# Designing an antibody Fv against a Methanobrevibacter protein

The target was the lineage-specific thermal regulator protein from Methanobrevibacter.

Target sequence: MKNDKKVSDDESLDNEPLCDFDEKMLKHSAEGMMKRRMMIMIVLWIINKERTYGYELIKELNKGIPNDDNSKIKAVKKHFGSNRIYPMLKILEHKELIVGTWEMDKNRKIKYYETTDRGKCVLKKLKSHLANNTPPIFKEFLEENFFGN

Starting Fv, with VH and VL each numbered sequentially: VH: EVQLQESGPSLVKPSQTLSLTCSVTGDSLTSDHISWIRKFPGNKLEYMGYINSSRRIYYHPSLKSRISITRDTSKNQYYLQLNSVTTEDTATYYCARLNLYYWGQGTSVTVSS VL: DIVLTQSPATLSVTPGDSVSLSCRASQSVSDELHWYQQKSHESPRLLIKYANYLHSGIPSRFSGSGSGTDFTLSINSVETEDFGMYFCQQGYEPPSTFGGGTKLEIK

All structures and binding effects described here came from computation rather than measurement.

## CDR-H2 and the strand around Glu114

The first design combined VH Ser53Glu and Ser54Tyr in CDR-H2 and scored below the baseline, the starting Fv. Both serines had hydrogen-bonded to target Glu114 through backbone and side chain. The variant could not be placed reliably, but an acid and a bulky ring plausibly fit poorly beside that carboxylate.

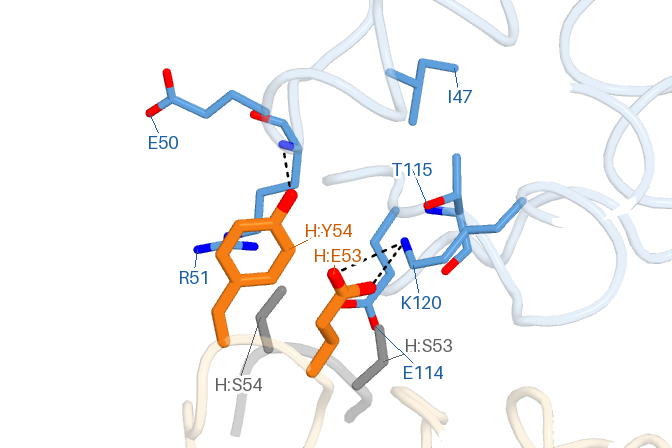
VH Ser53Glu and Ser54Tyr near target Arg51 and Glu114, with old side chains gray, new ones orange and target residues blue. The close-ups each come from a single predicted structure, whose polar contacts are dashed; only those that persist from model to model count as bonds in the text.

VH Asn52Ala, paired with VL Pro94Trp in CDR-L3, scored far below the baseline. The asparagine had hydrogen-bonded to target Glu114, while the proline had rested against target Trp102 and Lys109. With no dependable structure, either mutation could have been responsible.

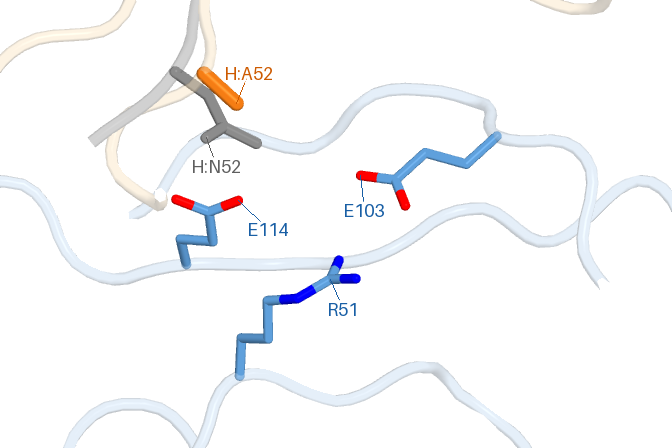
VH Asn52Ala beside target Arg51, Glu103 and Glu114.

With VH Arg56Asp and, in CDR-L2, VL Tyr53Glu, the design scored far below the baseline. The arginine had lain against target Arg51 despite their like charges, and the tyrosine against target Lys90 and His94. Acids might seem suited to such neighbors, but lost packing may have outweighed any attraction. The new geometry was uncertain.

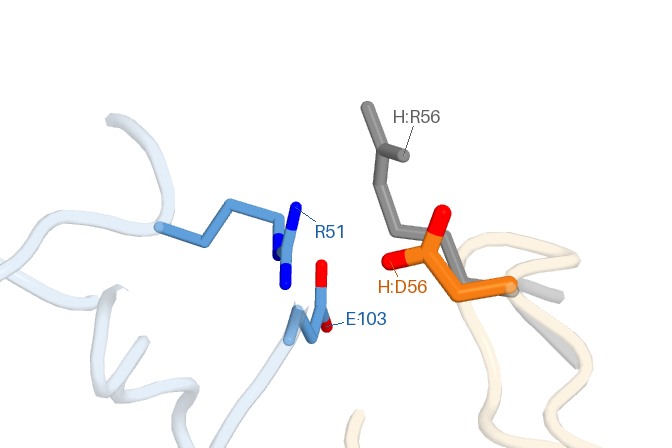
VH Arg56Asp near target Arg51 and Glu103, with the variant overlaid on the earlier pose.

VH Ser31Asp in CDR-H1, together with VH Asn52Arg and Ser53Ala, scored far below the baseline. The first mutation put an acid where serine had grazed target Asp117, and the others replaced hydrogen-bond partners of target Glu114. Repulsion and lost bonds were plausible causes, though no trustworthy complex emerged.

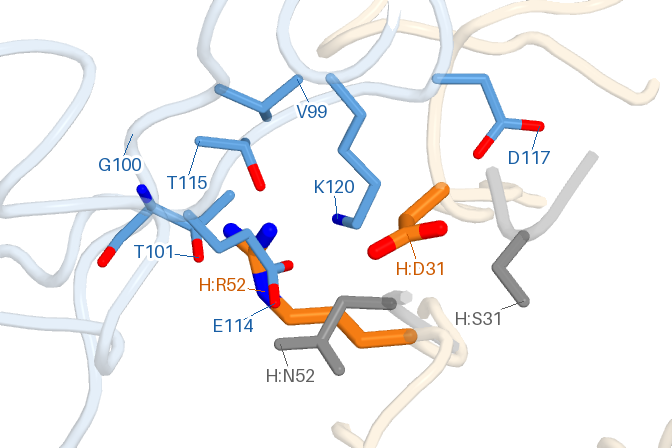
VH Asn52Arg and Ser31Asp near target Glu114 and Asp117, with the variant overlaid on the earlier pose.

Next came VH Ser31Arg and Tyr50Val, which scored far below the baseline. Arginine could in principle have complemented target Asp117, but valine removed a ring that had leaned on target Thr101. The binding arrangement was unresolved, and the two effects could not be separated.

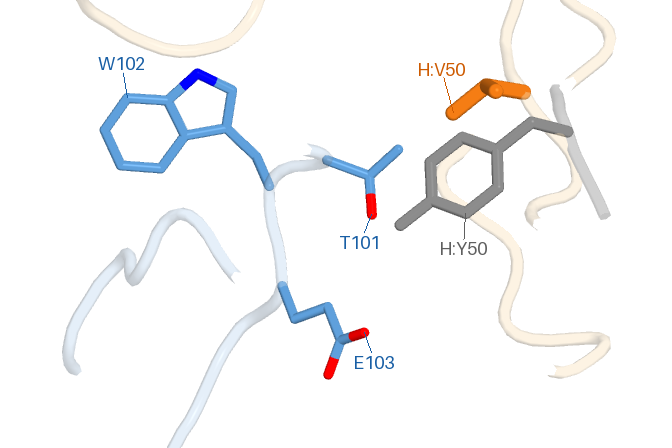
VH Tyr50Val beside target Thr101, Trp102 and Glu103.

## The VL loops at Trp102 and Lys109

VL Ser30Arg in CDR-L1 and Glu93Asp in CDR-L3 scored above the baseline, and both were carried forward. The arginine only brushed target Trp102, while the shorter acid kept the salt bridge to target Lys109. VL Tyr92 gained packing against that lysine and VH His33 a hydrogen bond to target Thr101, although some backbone bonds disappeared. The benefit may have come from these indirect adjustments.

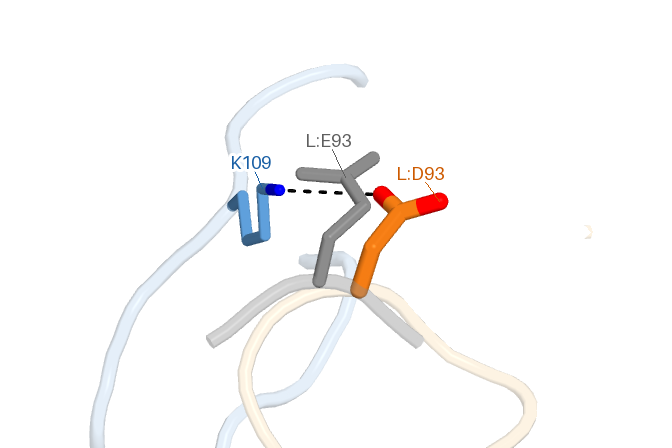
VL Glu93Asp beside target Lys109.

## The VH loops from Thr101 to Asp117

A design carrying VH His33Gln in CDR-H1 and Asn52Leu in CDR-H2 scored about level with the baseline and was not kept. Glutamine gave up histidine's packing on target Val99 and its hydrogen bond to target Thr101. Leucine still lay against target Glu114 without bonding to it, suggesting that these polar contacts were dispensable or offset by new ones from VH Asp32.

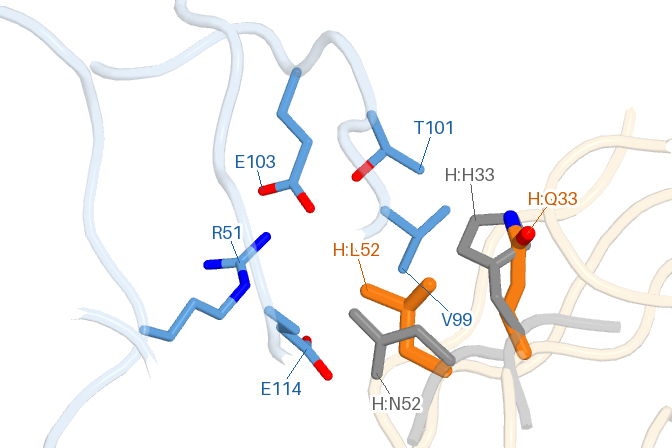
VH Asn52Leu and His33Gln among target Val99, Thr101 and Glu114.

VH His33Asn with Tyr50Met scored much the same as the baseline, which stayed in place. Asparagine hydrogen-bonded to target Thr101 and Glu114, and methionine packed against target Thr101 and Glu103. However, VH Asn52 and Ser54 lost their bonds to Glu114, so gains and losses may have cancelled.

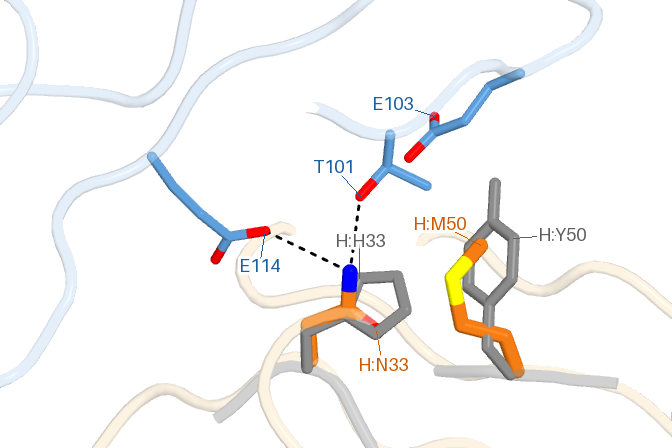
VH His33Asn and Tyr50Met near target Thr101, Glu103 and Glu114, with the old binder overlaid on the new pose.

Combining VH Leu98Asn in CDR-H3 with VL Tyr53Asp and Tyr92Leu gave a design that scored below the baseline. Asparagine reached the backbone of target Asp117 but lost leucine's packing against target Glu96 and Val99. In VL, position 53 traded target Lys90 for His94, and position 92 kept target Trp102 but lost Lys109. New hydrogen bonds apparently did not repay the surface given up.

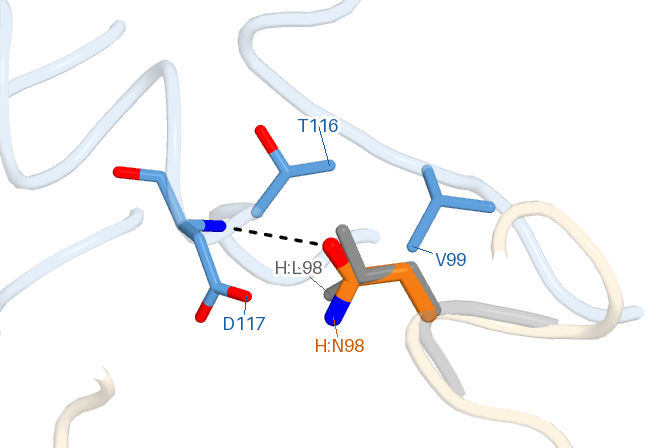
VH Leu98Asn near target Val99, Thr116 and Asp117, with the old binder overlaid on the new pose.

Together, VH Ser31Gly, His33Ala, Asn52Leu and Asn99Leu scored above the baseline and were all retained. Glycine preserved the backbone bond to target Asp117, while alanine largely withdrew from the surface. Leu52 lay against target Glu114, and Leu99 in CDR-H3 exchanged a hydrogen bond to target Gly100's backbone for packing on Thr101.

Nearby, VH Leu29 reached target Cys121, and VH Thr30 and Asp32 gained hydrogen bonds to Asp117. Nonpolar cover over the strands and a better-seated CDR-H1 may both have helped, but no mutation could be credited alone.

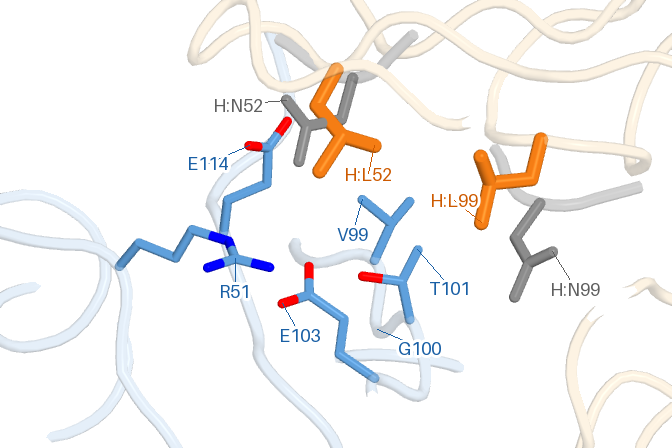
VH Asn52Leu and Asn99Leu near target Gly100, Thr101 and Glu114.

VH Leu29Phe and Leu100Ser, made with VL Ser96Pro, scored above that baseline and became the new one. In CDR-H1, phenylalanine kept leucine's contacts with target Asp117 and Cys121 but not Lys120. The other positions, in CDR-H3 and CDR-L3, had no lasting target contact before or after. VL His55 gained a hydrogen bond to target Glu96, but otherwise the contacts explained little.

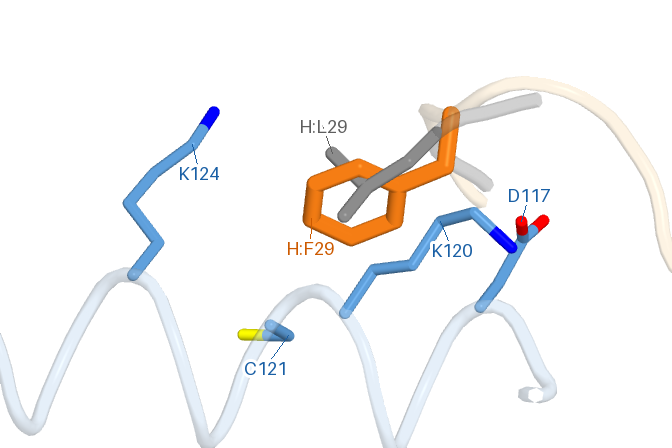
VH Leu29Phe beside target Asp117, Lys120 and Cys121.

## VL and the helix around His94

The framework mutation VL Lys49Asn, paired with VL Asp93Trp, scored below the baseline. Lysine had packed against target His94, bonded to its backbone and formed a salt bridge with target Glu96, whereas the shorter asparagine scarcely reached His94. Tryptophan touched target Lys109 but could not replace aspartate's salt bridge. Lost charge pairing was a likely cost.

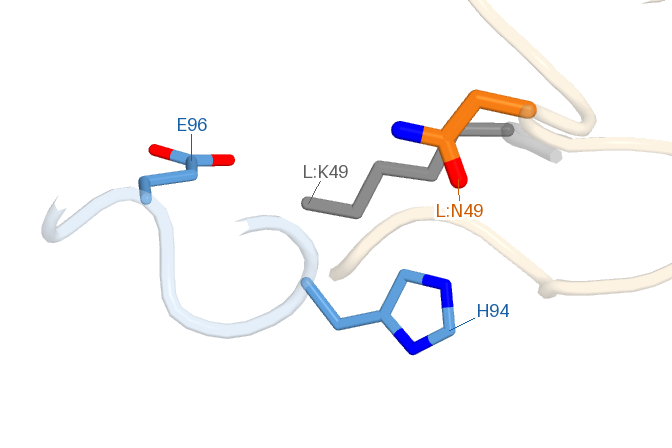
VL Lys49Asn beside target His94 and Glu96.

The design with VH Ser54Ile, VH Leu99Glu and VL Tyr50Leu scored far below the baseline. It removed hydroxyls that had bonded to target Glu114 (from the serine) and target Glu93 (from the CDR-L2 tyrosine). It also put a charge where leucine had covered target Val99 and Thr101. Any of these could have hurt, and the modelled complex was too uncertain to say which.

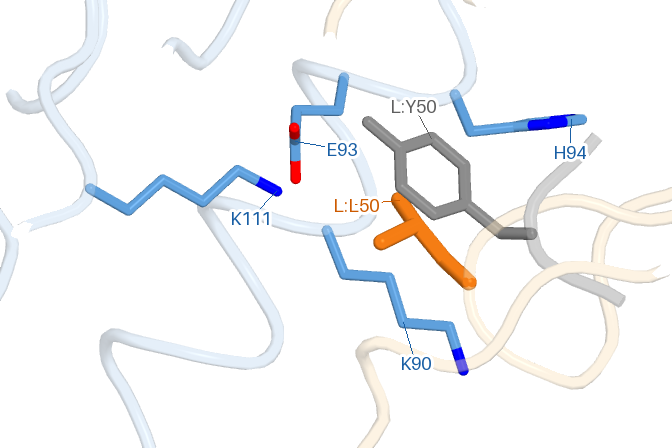
VL Tyr50Leu among target Lys90, Glu93, His94 and Lys111.

## Around Glu114, Arg51 and Glu96

VH Ser53Lys plus Tyr101Asn scored far below the baseline. Serine had hydrogen-bonded to target Glu114, and the CDR-H3 tyrosine had rested on target Glu96. No reliable pose was found. Designs with glutamate, alanine or lysine at VH 53 all fell short, hinting that a small hydroxyl mattered more than charge, though each carried other mutations.

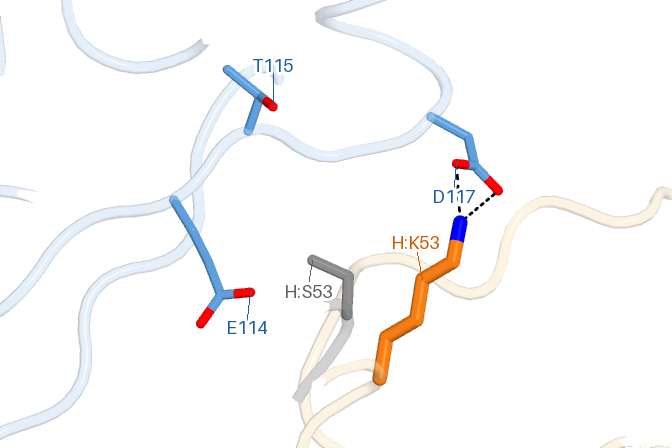
VH Ser53Lys near target Glu114, Thr115 and Asp117.

When VH Phe29Val and Leu52Val joined VL Arg30Phe and Gly91Asp, the result scored far below the baseline. VH Val29 lost contact with target Asp117 and Cys121, while Val52 kept leucine's partners. VL Asp91 gained a salt bridge to target Lys111, but VL Phe30 and Glu32 no longer engaged target Trp102. The losses at the helix and the tryptophan may have outweighed the new pairing.

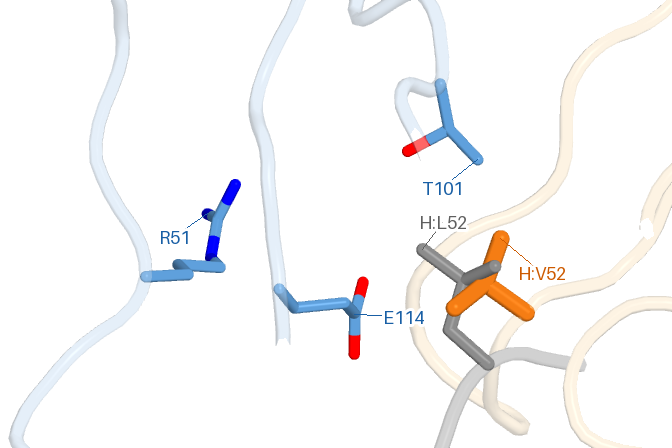
VH Leu52Val beside target Arg51, Thr101 and Glu114.

VH Arg56Gln and Tyr102Phe, with VL Tyr92Val, scored below the baseline. Glutamine removed the like charge beside target Arg51, but also a salt bridge to target Glu103. Phenylalanine lacked the hydroxyl that had bonded to target Glu96, and valine no longer reached target Lys109. As with aspartate earlier, replacing Arg56 may have cost more than it relieved.

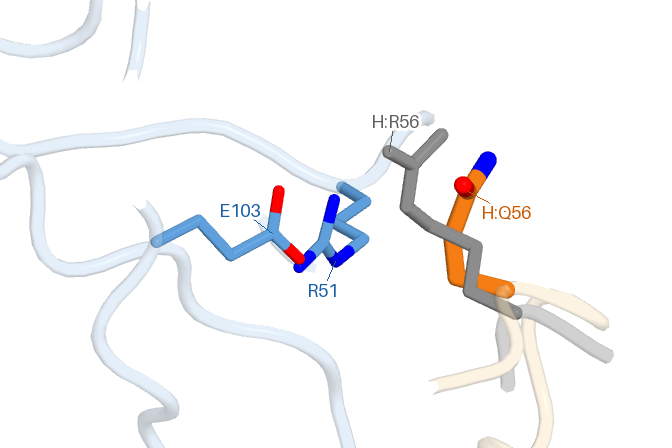
VH Arg56Gln beside target Arg51 and Glu103.

## The whole interface

The best design carried VH Leu29Phe, Ser31Gly, His33Ala, Asn52Leu, Asn99Leu and Leu100Ser, with VL Ser30Arg, Glu93Asp and Ser96Pro. It scored far above the starting Fv, and its interface was predicted with confidence.

Final sequence: VH: EVQLQESGPSLVKPSQTLSLTCSVTGDSFTGDAISWIRKFPGNKLEYMGYILSSRRIYYHPSLKSRISITRDTSKNQYYLQLNSVTTEDTATYYCARLLSYYWGQGTSVTVSS VL: DIVLTQSPATLSVTPGDSVSLSCRASQSVRDELHWYQQKSHESPRLLIKYANYLHSGIPSRFSGSGSGTDFTLSINSVETEDFGMYFCQQGYDPPPTFGGGTKLEIK

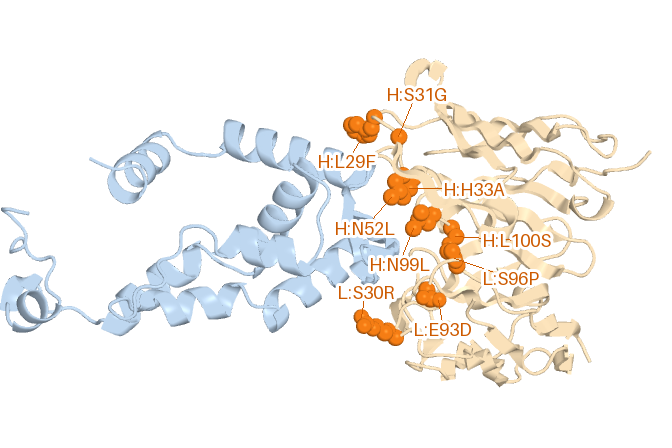
The final complex, with the target pale blue, the binder pale orange and side chains that differ from the start as orange spheres.

Because mutations always came in groups, preferences at single positions remained inferences. In VH, the predictions favored small hydrogen-bonding serines at 53 and 54 against target Glu114, and leucines at 52, 98 and 99 over the strands and adjoining loops. They also favored a large hydrophobe at 29 against the helix bearing target Cys121, small residues at 31 and 33, arginine at 56 near target Glu103, and tyrosines at 101 and 102 against target Glu96.

In VL, they favored lysine at 49 for target Glu96, an acid at 93 for target Lys109, and tyrosines at 50, 53 and 92 around target His94 and Trp102. The unmutated VL Asp31 and Glu32 paired with target Lys90 and Lys111. The changes to avoid, by these predictions, were crowding the CDR-H2 serines, breaking existing salt bridges, and giving up well-packed side chains merely to match a nearby charge.